The starting design was a 78-residue helical minibinder set against the β-strands of a TonB-dependent receptor from Rhodanobacteraceae.

Target sequence: MAEVAGMTSNGFNYTAEYLGAVHDSVYWSATFRLNGIYRGMRHGRVFEVSELSSTELQVAIQDDIEDTWVNEH

Starting design: MSRDDRITERMHERFVAEIGEERFDAFQARFVRIYFEVQNEAAEETRGMGPAELIDRAVALFERRVEELFEEFFAAAQ

Predicted complex (target, then binder):
């Protein structure tokens, strides 16, 4: 189980966990907070990950988290 | 919003209403592990099937396991 943290472009902090590839994809689960207060969770999946380095994978996951949250908020 | 996200939002609302927000962090830690466990279980059960079958099975497992976890926390709060 790996972890990543960041901040969305609209100002939410997140922490996320992800697990190794299952059929060339990686699942992630992210928790979003604003000023330390829980604001929600989202789950997702990044595809075609077999060619990605670990750094590229983290970026892909963070991009997917950003897109998922910001499209709704 | 995915089906898993809807389950998650409804469970958070129910958990706060029936148990209390102060216990949600402990519940959430177990909840996240369940999410990953059901993906792996569903993948094994739908080996050789399409992605729709995997998603349907994972969602069904997630809903069941999350409800079981809720009942555990609810019982402990009595």
């Amino acid at each position: 189980m790996a972890e990543v943290a960041g901040m969305t472009s609209n100002g939410f902090n997140y922490t996320a966990e992800y697990l190794g590839a299952v059929h060339d994809s990686v699942y992630w689960s992210a928790t979003f907070r604003l000023n330390g207060i829980y604001r929600g969770m989202r789950h997702g999946r990044v595809f075609e990950v077999s060619e990605l380095s670990s750094t590229e994978l983290q970026v892909a996951i963070q991009d997917d988290i950003e897109d998922t949250w910001v499209n709704e908020h | 919003m995915s089906r898993d996200d809807r389950i998650t939002e409804r469970m958070h609302e129910r958990f706060v209403a029936e148990i209390g927000e102060e216990r949600f962090d402990a519940f959430q830690a177990r909840f996240v592990r369940i999410y990953f466990e059901v993906q792996n279980e569903a993948a094994e059960e739908t080996r050789g099937m399409g992605p729709a079958e995997l998603i349907d099975r994972a969602v069904a497992l997630f809903e069941r396991r999350v409800e079981e976890l809720f009942e555990e926390f609810f019982a402990a709060a009595q």

The binder's first helix lay along target Tyr38, Met41, Arg42 and His43. Its second helix shared part of that patch and reached across the neighbouring strands, over target Tyr27 to Thr31 and Glu17 to Leu19. All structures and outcomes here are predictions from a structural model, plausible but untested by experiment. Each round was compared with the parent, the best design up to that point.

## Round 1: Q28R

Q28R, in helix 2, ranked better than the start and became the parent. Arginine kept the glutamine's hydrogen bond to target Thr31 and its packing against Met41, and added a salt bridge to target Glu17. It lay near the like charge of target Arg33, but binder Asp25 now paired with that residue, which may have eased the repulsion. Binder Val32 also gained contact with target Glu17 and Ser29.

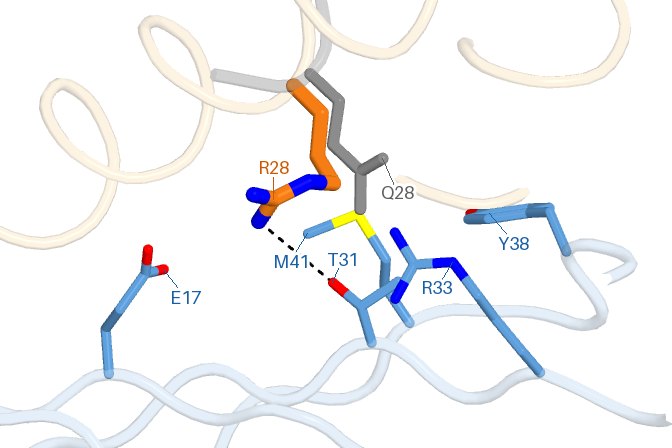
Q28R, with the old side chain in gray, the new one in orange, and target Glu17, Thr31, Arg33, Tyr38 and Met41 in blue. The close-ups each come from a single predicted structure, whose polar contacts are dashed; only those that persist from model to model count as bonds in the text.

## Round 2: D4F and L54E

Together, D4F in helix 1 and L54E in helix 3 ranked higher, and both were carried forward. Binder Asp4 had only grazed target His43, whereas phenylalanine packed against it. Binder position 54 stayed at the fringe, with glutamate brushing target His23 and Tyr27. The new ring contact was a plausible benefit, but the two substitutions were not separated.

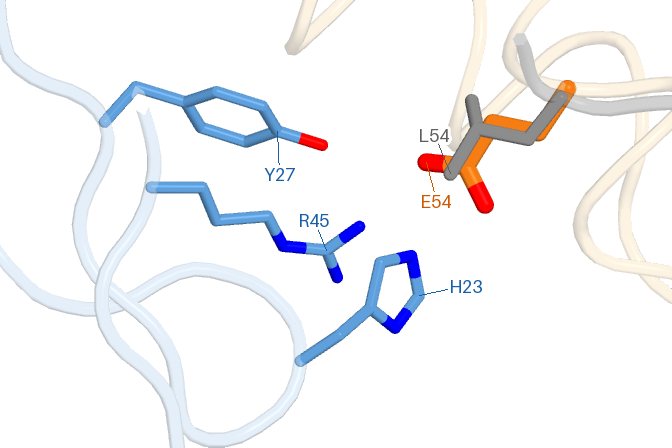
L54E with target His23, Tyr27 and Arg45.

## Round 3: R28Y

R28Y ranked far worse, so arginine stayed. Tyrosine still lay against target Thr31 and Met41 but lost the hydrogen bond to Thr31. Packing alone seemed insufficient here: a rigid ring probably could not position a polar group as the flexible glutamine and arginine had.

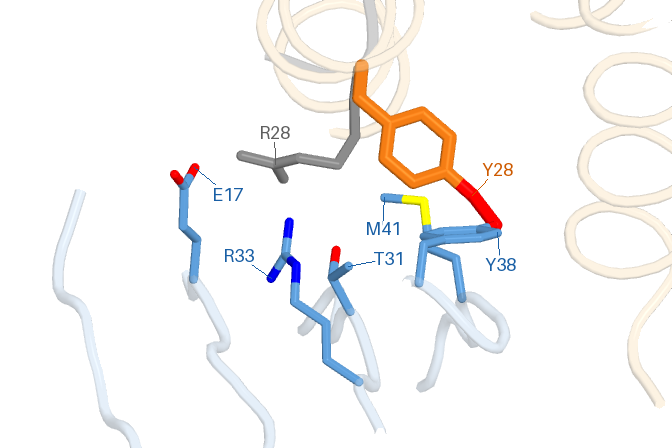
R28Y among target Glu17, Thr31, Arg33, Tyr38 and Met41.

## Round 4: D5Y and E54Q

The pair D5Y and E54Q ranked much lower than the parent and was dropped. In helix 1, Asp5 had rested against target Arg42 and hydrogen-bonded to the backbone of target His43. Tyrosine kept only the packing. Binder Gln54 gained a hydrogen bond to target Tyr27, so the lost backbone bond was the likelier cause, though neither change was tested alone.

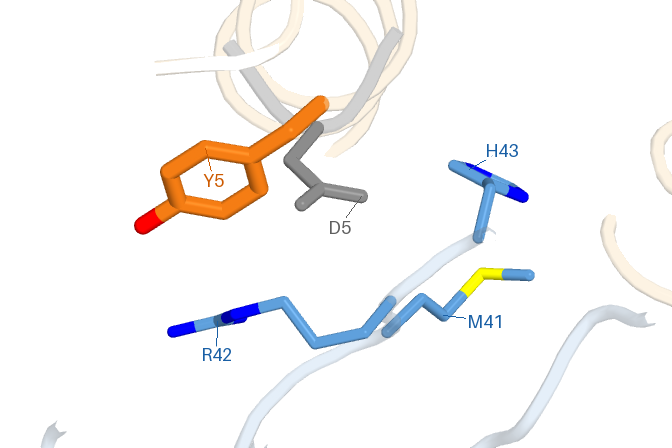
D5Y with target Met41, Arg42 and His43.

## Round 5: N40A

N40A, in helix 2, left the ranking about where it was and was not kept. Asparagine had made only glancing contact with target Val22, and alanine had no lasting partner. There was apparently little to lose at this edge of the interface.

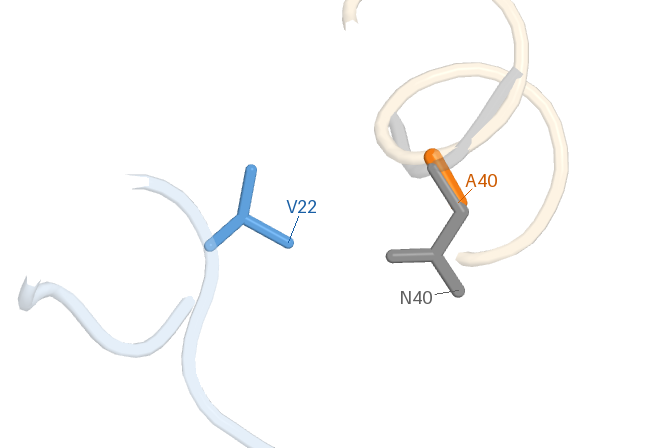
N40A with target Val22.

## Round 6: F4T

With F4T, the design ranked about level with the parent, which kept Phe4. Threonine also packed against target His43, so an aromatic ring did not appear necessary. This cautioned against crediting the ring itself for the gain in round 2.

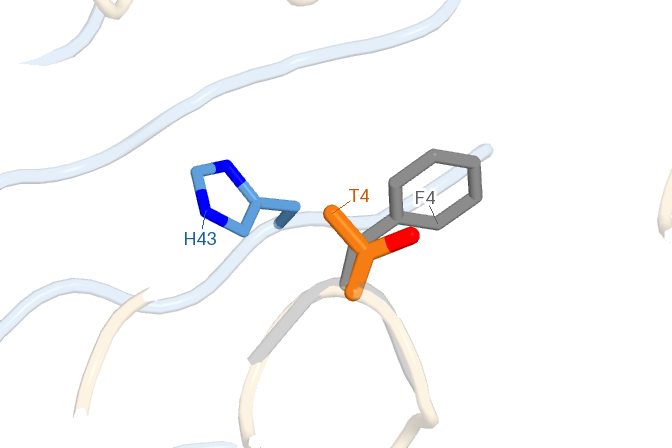
F4T with target His43.

## Round 7: Y35L

Y35L, in helix 2, ranked about the same and was not adopted. Tyrosine had covered target Tyr27, Ser29 and His43 and hydrogen-bonded to the backbone of Gly44, while leucine reached only His43. New contacts may have compensated, since binder Phe36 met target Ser29 and binder Glu54 bonded to target Tyr27, but the contacts did not fully explain the tolerance.

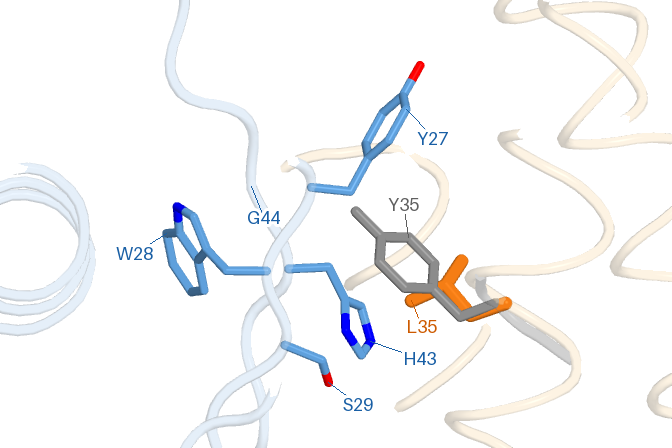
Y35L with target Tyr27, Trp28, Ser29, His43 and Gly44.

## Round 8: E9Q

The ranking hardly moved with E9Q, in helix 1, and the parent stood. Glutamate had formed a salt bridge with target Arg42, and the neutral glutamine made no persistent contact. Salt bridges open to water often contribute little, because both charges are already well solvated, and that may have applied here.

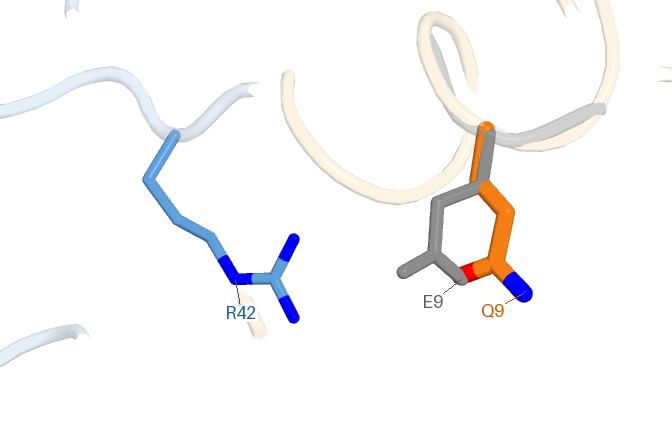
E9Q with target Arg42.

## Round 9: T8K

T8K, in helix 1, ranked far lower and was discarded. Threonine had sat against target Met41 and hydrogen-bonded to target His43. The lysine variant could not be placed reliably on the target, so its contacts were unknown. A long, charged side chain probably did not fit a space suited to a small, neutral one.

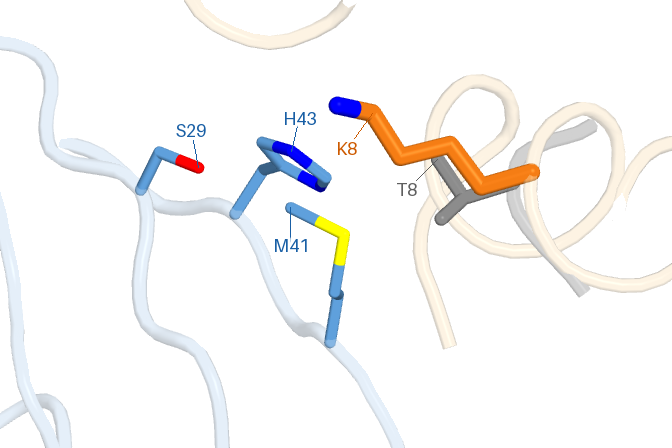
T8K with target Ser29, Met41 and His43.

## Round 10: F24L

The helix 2 substitution F24L ranked much worse, and phenylalanine was retained. Its ring had packed against target Tyr38, which leucine scarcely reached. The hydrogen bond from binder Arg28 to target Thr31 also disappeared. Hydrophobicity alone apparently could not replace the reach and flat face of the ring.

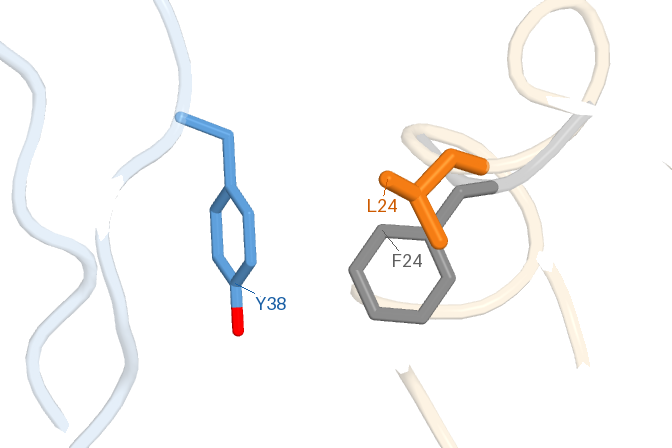
F24L with target Tyr38.

## Round 11: F24K

F24K ranked far below the parent and was set aside. Lysine also made only marginal contact with target Tyr38, and the salt bridge between binder Asp25 and target Arg33 was lost. With both a nonpolar and a charged replacement faring badly, the missing aromatic packing was the simplest shared explanation.

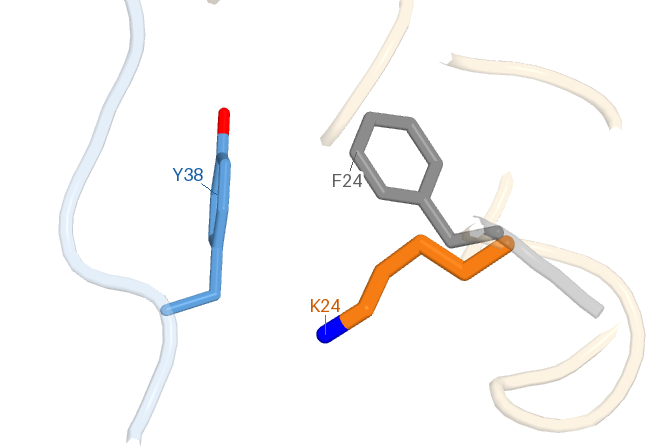
F24K with target Tyr38.

## Round 12: F31M

F31M, in helix 2, ranked higher and gave the new parent. Methionine made less contact with target Met41 than phenylalanine had, but the surroundings changed. Binder Asp5 gained a second hydrogen bond to target His43, binder Thr8 switched from hydrogen bonding to packing against that histidine, and binder Tyr35 bonded to the backbone of target Trp28. The slimmer, more flexible side chain may have let both helices settle more favorably.

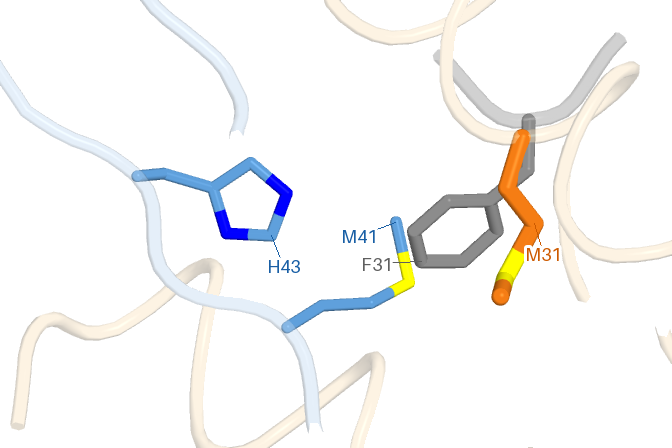
F31M with target Met41 and His43.

## Round 13: V32Y

V32Y, in helix 2, ranked far worse than this parent and was not kept. Valine had rested against target Glu17. Tyrosine instead packed against target Ser29, Ala30 and Met41 and hydrogen-bonded to Thr31 and the backbone of Thr15. These added contacts did not explain the drop, though fitting so large a ring may have strained the interface.

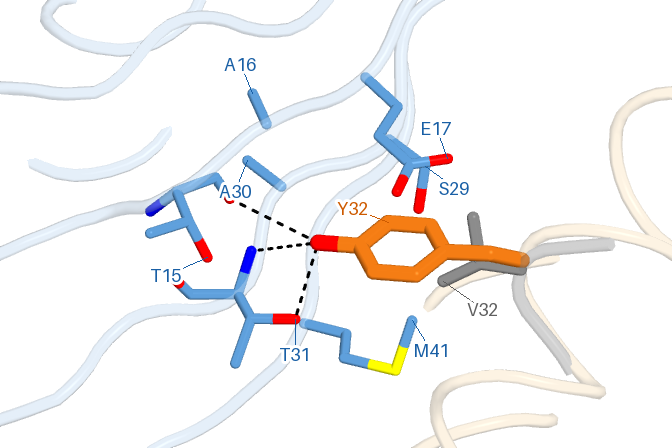
V32Y with target Thr15, Glu17, Ser29, Ala30, Thr31 and Met41.

## Round 14: V32I

V32I ranked on a par with the parent, so valine remained. Isoleucine preserved the contact with target Glu17 and extended to Ser29 and Met41. The position seemed to accept a slightly larger β-branched side chain without benefiting from the extra packing.

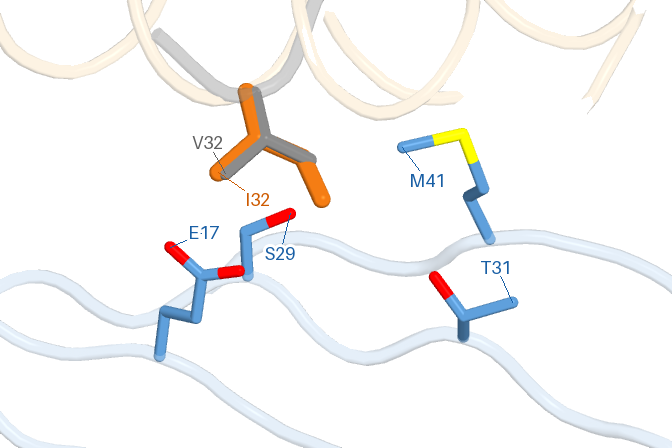
V32I with target Glu17, Ser29, Thr31 and Met41.

## Round 15: H12M and F36I

A design combining H12M in helix 1 with F36I in helix 2 ranked much lower, and neither was kept. Methionine packed against target Tyr38 as histidine had. Isoleucine retained target Met1, Glu17, Tyr18 and Leu19 but lost Tyr27, Trp28 and Ser29, which the phenylalanine had also covered. Losing this span between strands was the more likely cause, although a cost from H12M could not be excluded.

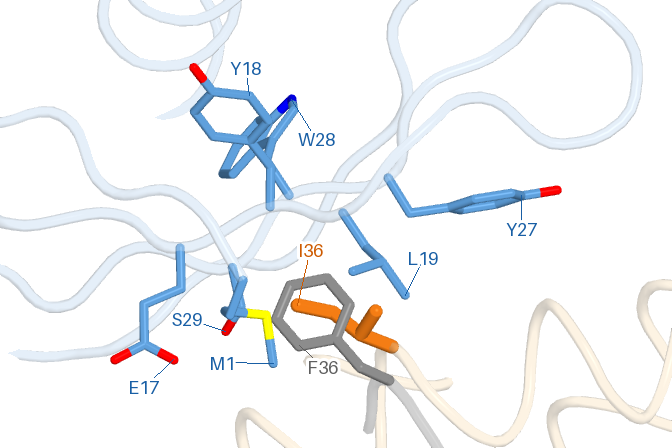
F36I with target Met1, Glu17 to Leu19, and Tyr27 to Ser29.

## Round 16: D5F

D5F ranked worse and was not carried forward. Aspartate had packed against target Arg42 and hydrogen-bonded to both the backbone and side chain of target His43. Phenylalanine bonded to His43 only through its own backbone. Nearby, binder Thr8 lost its packing and binder Arg6 approached the like charge of target Arg42. As in round 4, a ring seemed a poor replacement for a short hydrogen-bond acceptor.

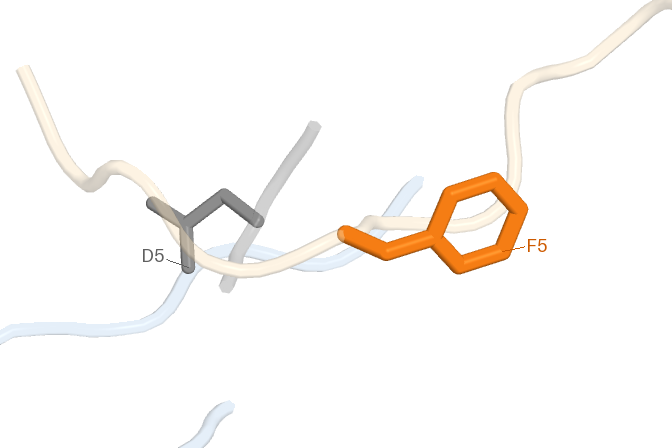
D5F, with the old binder laid onto the new pose and no target residue drawn.

## The final design

The best design overall came from round 12. It carried D4F, Q28R, F31M and L54E, ranked far better than the start, and had a confidently predicted interface.

Final design: MSRFDRITERMHERFVAEIGEERFDAFRARMVRIYFEVQNEAAEETRGMGPAEEIDRAVALFERRVEELFEEFFAAAQ

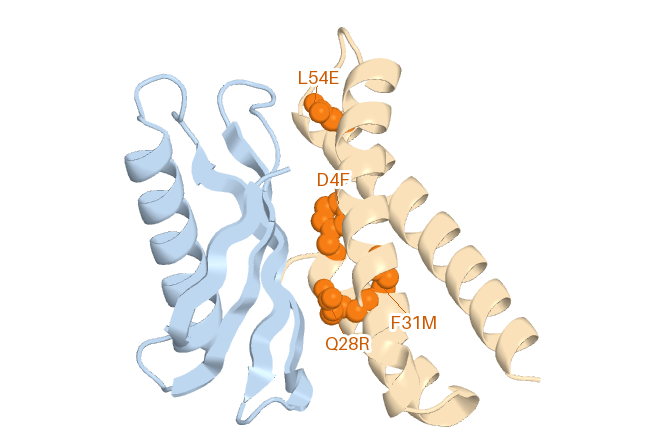
The whole final complex, with the target in pale blue, the binder in pale orange, and side chains that differ from the start as orange spheres.

## What this target wants from a binder

On binder helix 1, the predictions favored short polar side chains facing target Met41 to His43: Asp5 to accept hydrogen bonds and Thr8 to fit closely. On helix 2, they favored aromatic Phe24 against target Tyr38, the long, flexible donor Arg28 at target Thr31, and methionine over phenylalanine at position 31. They also favored a compact valine or isoleucine at 32 and, less certainly, Phe36 to span two target strands.

Binder positions 4, 9, 35 and 40 each tolerated the replacement tested alone, while the separate roles of 12 and 54 remained unresolved. The predictions argued against rings at 5, 28 and 32, lysine at 8, and removal of the ring at 24 or, probably, 36. Predicted binding appeared to depend more on how well each side chain suited its site than on how much of the target it touched.